# Nanobody mutations against a bacterial DUF6966 protein

The nanobody covers a mostly helical surface of a bacterial DUF6966 domain-containing protein, where hydrophobic side chains lie among acidic and basic ones beside a glycine-rich loop.

Target sequence: MTEINEIERVLDKLITLLNEDNQKNWAEWFLKAKNLLREDIESSISKILGAYGGMGSFNDTYLTKITRKNENFSSLRTQLWELAMEVKTEFRKNKKASNTM

Starting nanobody: EVQLVESGGGLVQAGGSLRLSCAASGFIVNGYNMDWYRQAPGKQRVVVASIQRDGIALYSNSVKGRFTISRDNAKNTVYLQMNSLKPEDTAVYYCAADLDEASLSGVDYWGQGTQVTVSS

Computed backbone of the complex, before any changes:
């Protein structure tokens, strides 16, 4: 699935930036989501989307050490959200079809 | 009974502005994430903006800086202010209520959509 491959690529880039910036908690969060991506897509996407929203969420996160990379980081953060929302919408559409009485 | 009714679509010249409204009934909009999606001809429906229950707004890269999502809790209504419109923004725009923002097992409610057409 093209979206899954792109999610994996974006996750790899984000994890690299987060580790370089020494943001280990978020890097670990997304590594766990990546490890689920091809084995349990529902859990992977739920973990990704669970990072967005709320105070102190990933949406509020920016790089504090390698600050010159924040434009790229912000774009990748948004791209991950877009892709995860797309997969969620398709998953819900397919689940409704299979759950017909 | 959950219902979402979009309005405010229309034909506009490139560079122009429109404000979409999504009037909700059957639930209170500030209790949930509320989203705007769009679907261009021949393309799949994609998210353009979300306002989270805590009031934080998220935007796709394609609309960031041009679109603003907001809500009016007294009117139980969500808005999408669209500025600097481009022909690429031409689509049917849908309002959606996301009752479980982190779960793929949750239920989406959708409006019927409102057409936005941006001419050169």
């Amino acid at each position: 699935m093209t979206e899954i491959n792109e999610i994996e690529r974006v996750l790899d880039k984000l994890i690299t930036l987060l580790n370089e910036d020494n943001q280990k908690n978020w890097a670990e969060w997304f590594l766990k989501a990546k490890n689920l991506l091809r084995e349990d897509i529902e859990s992977s996407i739920s973990k990704i989307l669970g990072a967005y929203g709320g105070m102190g969420s990933f949406n509020d996160t920016y790089l504090t050490k390698i600050t010159r990379k924040n434009e790229n980081f912000s774009s990748l953060r948004t791209q991950l959200w877009e892709l995860a929302m797309e997969v969620k919408t398709e998953f819900r559409k397919n689940k409704k079809a299979s759950n017909t009485m | 009974e959950v219902q979402l009714v979009e309005s405010g679509g229309g034909l506009v010249q490139a560079g122009g502005s429109l404000r979409l409204s999504c009037a909700a009934s059957g639930f209170i909009v500030n209790g949930y994430n509320m989203d705007w999606y769009r679907q261009a001809p021949g393309k799949q429906r994609v998210v353009v903006a979300s306002i989270q229950r805590d009031g934080i707004a998220l935007y796709s890269n394609s609309v960031k800086g041009r679109f603003t999502i907001s809500r009016d809790n007294a009117k139980n209504t969500v808005y999408l202010q669209m500025n600097s419109l481009k022909p690429e923004d031409t689509a049917v725009y849908y309002c959606a209520a996301d009752l479980d923002e982190a779960s793929l097992s949750g239920v989406d409610y959708w409006g019927q959509g409102t057409q936005v057409t941006v001419s050169s």

All structures and binding effects here are model predictions, and experiments might show otherwise. Residues are numbered sequentially along each chain, without an antibody numbering scheme. Each variant mutates the incumbent, meaning the best nanobody so far, and is compared with it.

## L58V + D108Q

Computed binding goes down with L58V + D108Q. In CDR2, Leu58 rests against target Asn59 and Trp81, whereas the shorter valine reaches only Trp81. In CDR3, Gln108 still touches target Arg92 but lacks the charge for Asp108's salt bridge. Either loss could outweigh the hydrogen bonds gained elsewhere, and the starting design remains the incumbent.

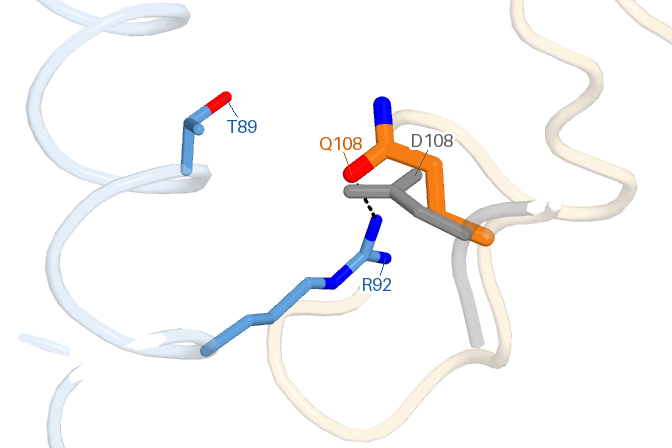
D108Q with target Thr89 and Arg92, showing the old side chain in gray, the new one in orange and target residues in blue. Throughout, dashed lines are the polar contacts of just the one model drawn; some don't hold up in repeat predictions, and the text doesn't count them.

## I56D + S105D

I56D + S105D is expected to enhance affinity. Ser105 in CDR3 only grazes target Glu42 and Lys95, while aspartate forms a salt bridge with Lys95, despite the nearby negative charge of Glu42. In CDR2, Asp56 replaces a loosely engaged isoleucine and sits near another acid, target Asp60. The bridge is a plausible source of the gain, though it is not tested alone. Both mutations carry forward.

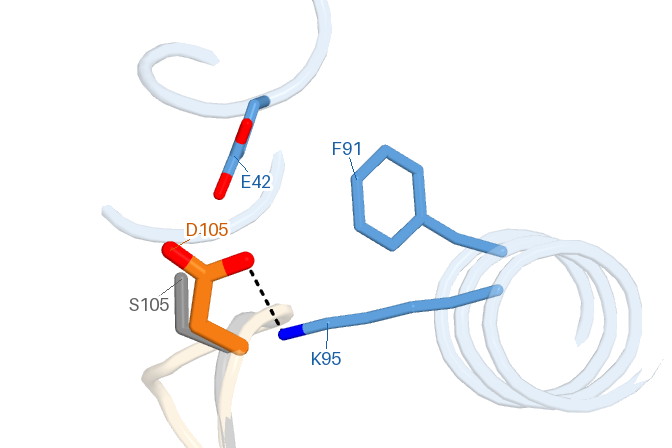
S105D with target Glu42, Phe91 and Lys95.

## E101M + S103D

With E101M + S103D in CDR3, computed binding goes up. Glu101 offers a backbone hydrogen bond to target Lys88; methionine instead settles against target Leu49, Tyr52 and Met85, a hydrophobic patch that probably suits it better than a carboxylate. Position 103 keeps its backbone bond to target Arg92, and its new charge may complement that basic region. Both mutations join the incumbent.

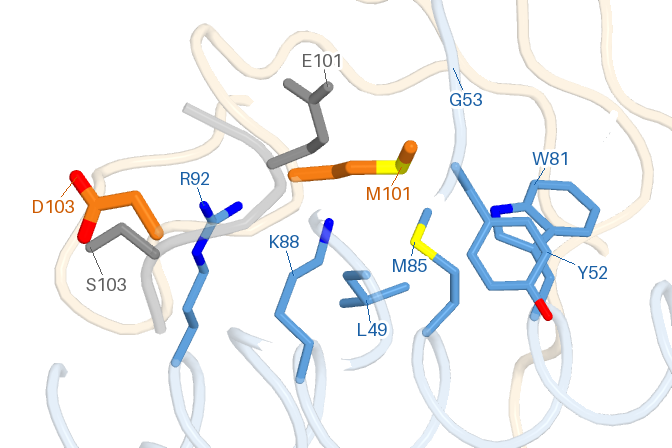
E101M + S103D with target residues including Leu49, Tyr52, Met85 and Arg92.

## L58I + D108Y

L58I + D108Y is expected to reduce affinity sharply. Isoleucine retains leucine's contacts with target Tyr52, Asn59 and Trp81. Asp108, however, bridges to both target Arg92 and Lys96 in the incumbent, and tyrosine merely leans on Arg92. The lost charge pairing is the likelier cause.

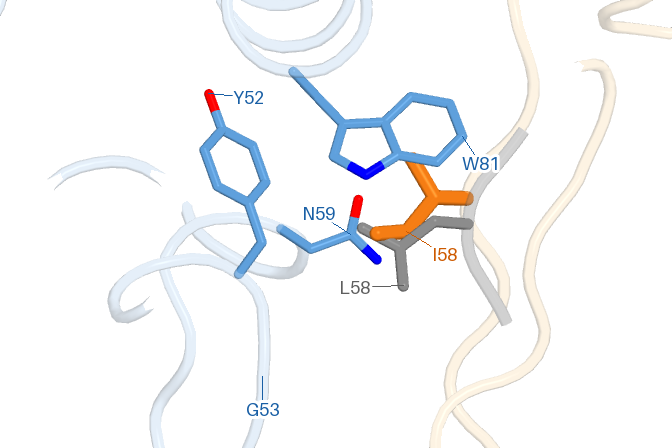
L58I with target Tyr52, Gly53, Asn59 and Trp81.

## D54E + A57P + G106T

Computed binding falls for D54E + A57P + G106T. In CDR2, Asp54 touches target Gly54 and hydrogen-bonds to the Met55 backbone, but the longer glutamate finds no lasting partner. Pro57 loses alanine's faint contact with target Asn59. In CDR3, Thr106 gives up a backbone bond to target Arg92 and only brushes Lys88. Any of these losses could contribute.

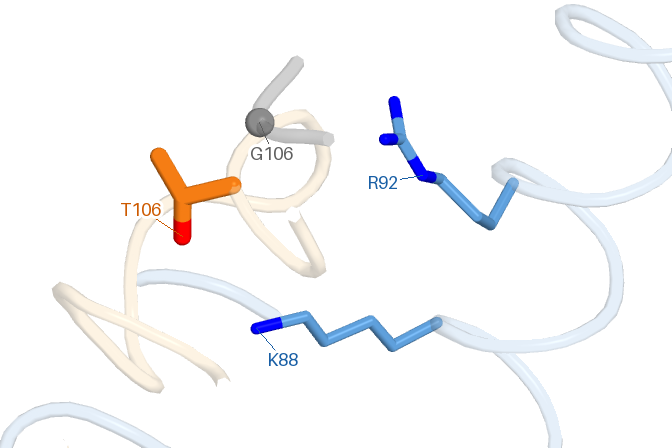
G106T with target Lys88 and Arg92.

## D56Q + M101H + L104Y

A large drop in computed binding follows D56Q + M101H + L104Y. Gln56 replaces a like-charge encounter with a hydrogen bond to target Asp60, but neither His101 nor Tyr104 stays in contact with the target. That removes Met101's hydrophobic packing and Leu104's fit against target Glu42, Ile45, Ser46, Lys88 and Phe91. The more polar, rigid rings may fit these sites poorly.

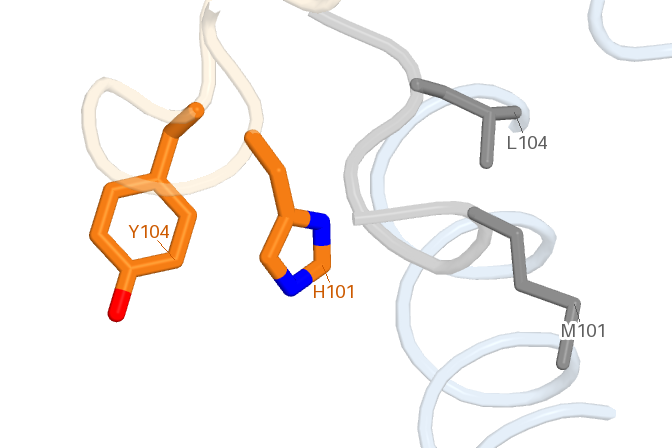
L104Y + M101H, with the old binder laid onto the new pose and no target residue close enough to draw.

## L58Y + L104W

L58Y + L104W is expected to reduce affinity greatly. Both aromatics keep most or all of the leucines' partners and add hydrogen bonds, including Tyr58 to the target Tyr52 backbone and Trp104 to target Glu42. These contacts do not explain the drop. Met101 does lose target Tyr52, so the added bulk may displace neighboring parts of the interface.

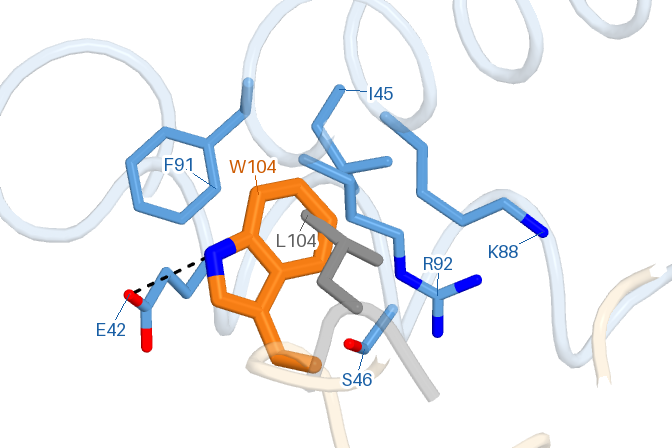
L104W with target Glu42, Ile45, Ser46, Lys88, Phe91 and Arg92.

## D35M + M101Y + D108R

Computed binding goes down steeply with D35M + M101Y + D108R. Position 35 in CDR1 still just skims target Met85, and Tyr101 covers the same patch as methionine. Arg108 loses the bridges to target Arg92 and Lys96, and binder Asp98 also loses its bridge to Arg92. Placing a positive charge beside these basic residues is probably the main cost.

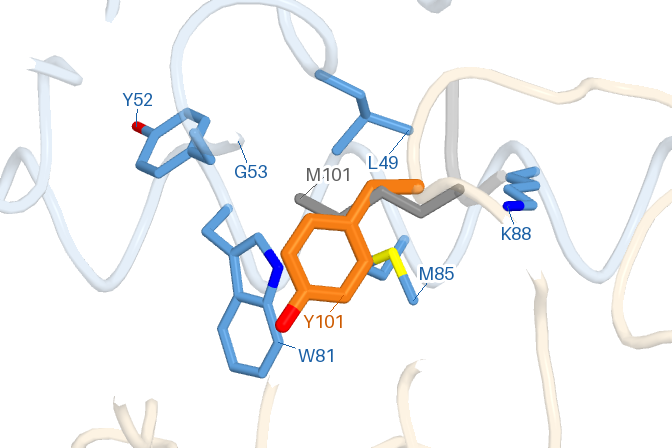
M101Y with target residues including Leu49, Tyr52, Met85 and Lys88.

## L58P + G106A

L58P + G106A is expected to reduce affinity. Proline keeps target Trp81 but loses Tyr52 and Asn59, while binder Met101 slips off target Leu49. Ala106 preserves glycine's backbone bond to target Arg92, so suspicion falls on proline's short reach and constrained backbone.

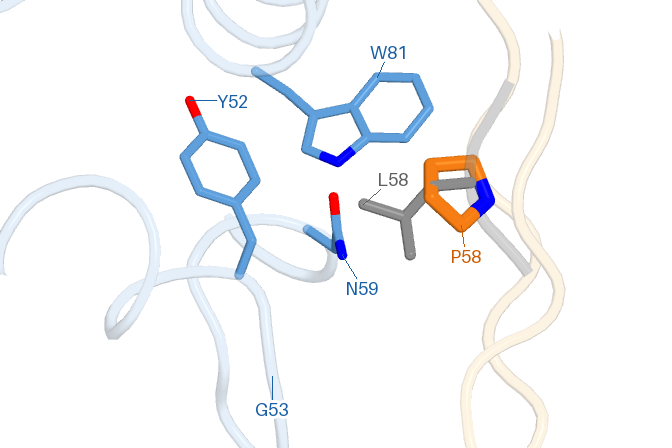
L58P with target Tyr52, Gly53, Asn59 and Trp81.

## D105F + D108E

For D105F + D108E, computed binding goes far down. Phe105 trades the salt bridge with target Lys95 for a backbone bond and packing against Glu42, Ile45, Lys88 and Phe91. Glu108 bridges to target Arg92 but no longer to Lys96. Binder Met101 also leaves its whole hydrophobic patch, suggesting that CDR3 shifts at a cost the new packing cannot repay.

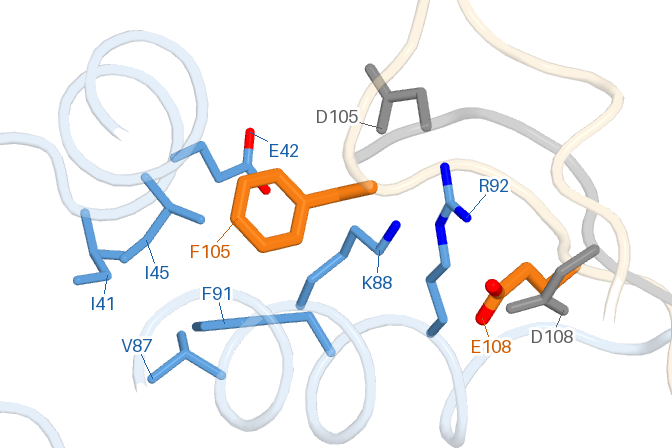
D105F + D108E with target residues including Glu42, Ile45, Lys88, Phe91 and Arg92.

## Q52L + D56S + D105S

Q52L + D56S + D105S leaves computed binding about level. Leu52 in CDR2 lies against target Gly53, as glutamine does. The serines give up Asp56's hydrogen bond to target Gly54 and Asp105's bridge to target Lys95, but also remove like charges near target Asp60 and Glu42. These effects may cancel, and the incumbent stays.

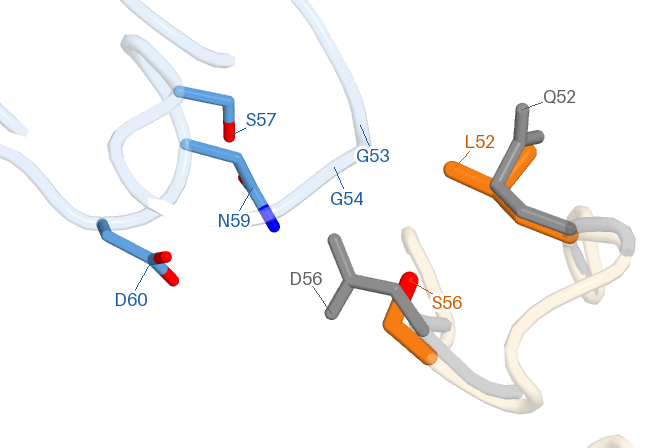
D56S + Q52L with target Gly53, Gly54, Ser57, Asn59 and Asp60.

## D56S + M101L

Predicted affinity is essentially unchanged by D56S + M101L. Ser56 again sheds both a hydrogen bond and a possible repulsion. Leu101 takes over methionine's contacts with target Leu49, Tyr52 and Met85, suggesting that another aliphatic side chain of similar size can serve here. Neither mutation is kept.

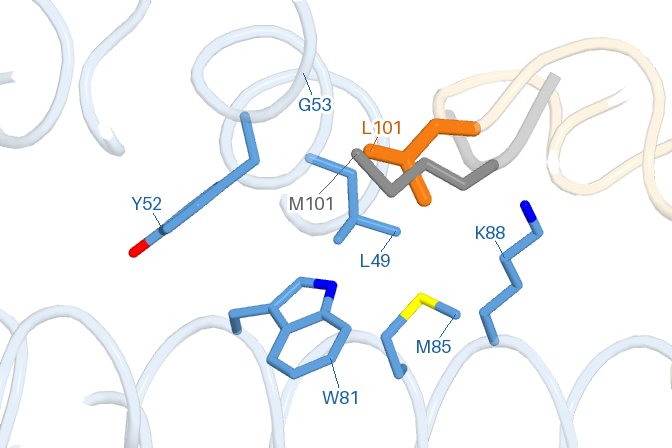
M101L with target residues including Leu49, Tyr52, Met85 and Lys88.

## S50W + M101Y

S50W + M101Y is expected to reduce affinity severely. The complex cannot be modelled reliably, so its new contacts are unknown. In the incumbent, the small Ser50 of CDR2 sits against target Trp81, where tryptophan may not fit. Tyr101 reaches its hydrophobic patch in an earlier variant, which makes crowding at position 50 the more plausible explanation.

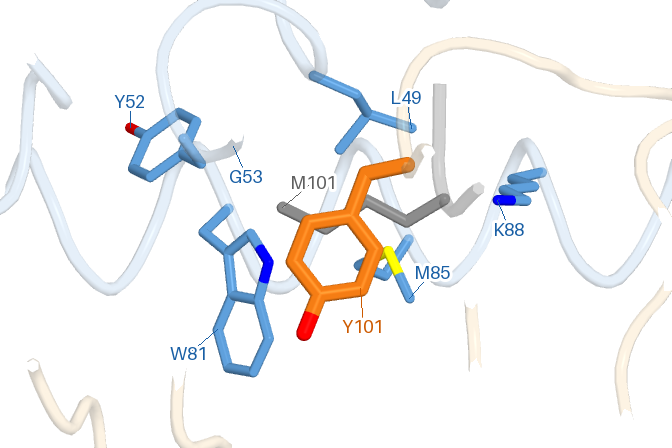
M101Y with target residues including Leu49, Tyr52, Trp81 and Met85.

## N33D + D103S

Computed binding goes down with N33D + D103S. Position 33 in CDR1 has no persistent target contact before or after, and Ser103 keeps the backbone bond to target Arg92. The direct contacts offer no explanation, although moving a negative charge away from the target's basic region could matter.

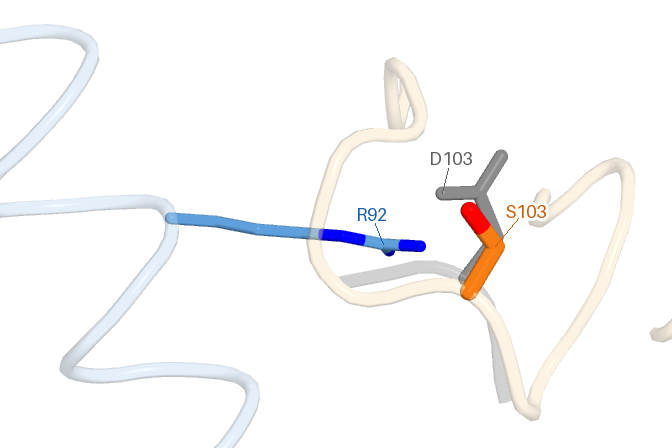
D103S with target Arg92.

## D35W + D108Y

D35W + D108Y is expected to reduce affinity by a wide margin, and no dependable binding arrangement emerges. Tyrosine cannot reproduce Asp108's salt bridges to target Arg92 and Lys96. Tryptophan may also crowd position 35, where aspartate only skims target Met85.

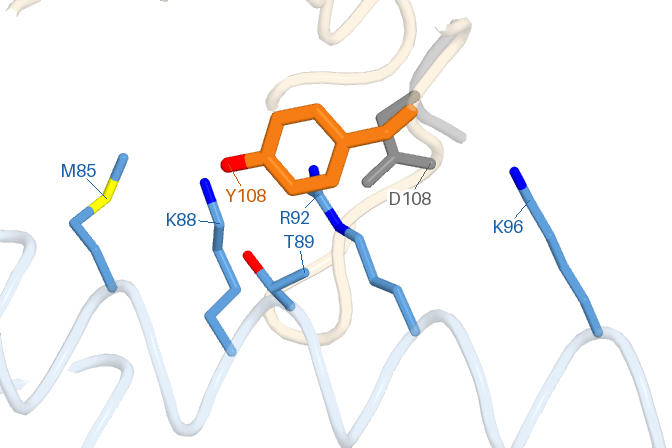
D108Y with target Met85, Lys88, Thr89, Arg92 and Lys96, the variant laid onto the earlier design's pose.

## D103S + D105T

With D103S + D105T, computed binding drops sharply. Ser103 retains the backbone bond to target Arg92, but Thr105 cannot form the salt bridge to target Lys95. Nearby, Met101 loses target Tyr52 and Met85, and Ala102 loses target Leu49. Since a variant containing Ser105 is tolerated, the missing bridge alone seems insufficient; removing both acids may alter how CDR3 sits.

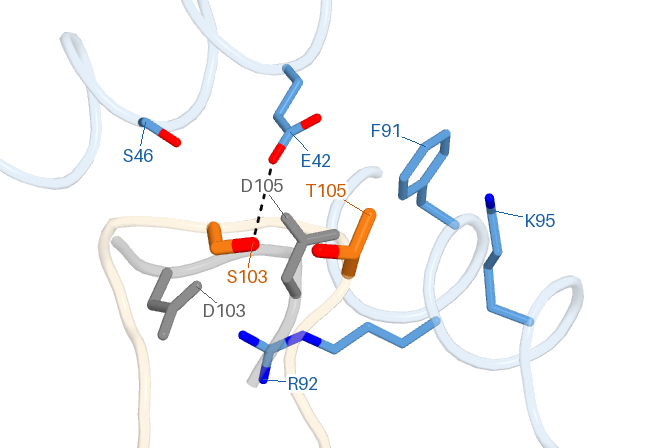
D105T + D103S with target Glu42, Ser46, Phe91, Arg92 and Lys95.

## R53K + A57V + G106A

R53K + A57V + G106A is expected to enhance affinity. In CDR2, Val57 forms a backbone hydrogen bond to target Asn59, which alanine only brushes, while neither residue at position 53 engages the target steadily. Ala106 keeps the backbone bond to target Arg92, and framework Val47 gains contact with target Glu82. Valine may steady the CDR2 backbone, but its effect is not isolated. All three mutations are kept.

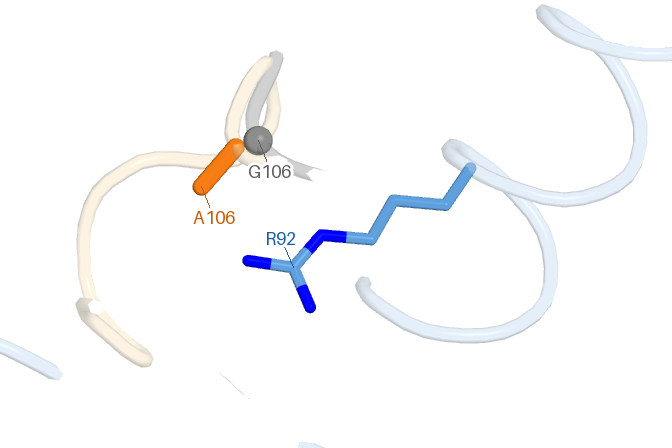
G106A with target Arg92.

## The resulting design

The best design overall carries R53K + I56D + A57V + E101M + S103D + S105D + G106A. Its computed binding is far above that of the starting nanobody, and its interface is predicted with confidence.

Final sequence: EVQLVESGGGLVQAGGSLRLSCAASGFIVNGYNMDWYRQAPGKQRVVVASIQKDGDVLYSNSVKGRFTISRDNAKNTVYLQMNSLKPEDTAVYYCAADLDMADLDAVDYWGQGTQVTVSS

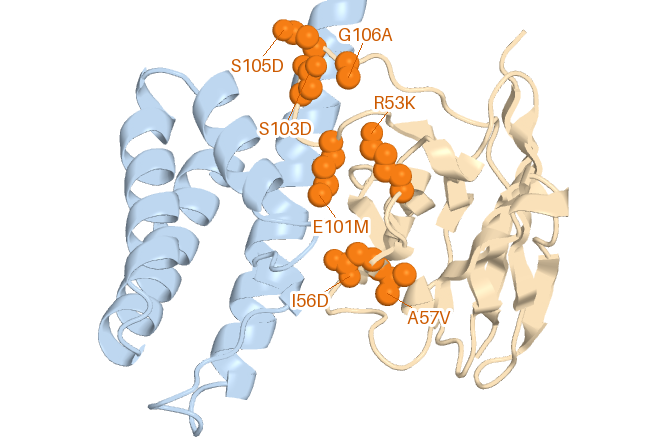
The whole final complex, with the target in pale blue, the binder in pale orange and side chains that differ from the start as orange spheres.

## What the predictions favor

The predictions favor a CDR3 that combines hydrophobic packing with negative charge. Methionine or leucine at 101 covers target Leu49, Tyr52 and Met85, while Leu104 fits against target Ile45 and Phe91. Asp98, Asp105 and Asp108 pair with the target's basic stretch of Lys88, Arg92, Lys95 and Lys96. Every variant replacing Asp108 or Asp103 fares worse, though always alongside other mutations, whereas Asp105 appears more negotiable. Glycine or alanine at 106 preserves a backbone bond to target Arg92.

In CDR2, the favored arrangement places Ser50 and Leu58 against target Trp81, Asp54 at the target's glycine-rich loop and Val57 beside target Asn59. Position 56 tolerates aspartate or serine. Framework residues Tyr37, Val47, Ser60, Asn61, Lys64 and Trp110 also contact the target, but their alternatives are untested.

The predictions argue against removing or reversing the charge at 108, shortening Leu58, and introducing aromatic bulk at the tested interface positions. New contacts at a mutated site can accompany lower computed binding, particularly when Met101 loses its hydrophobic partners.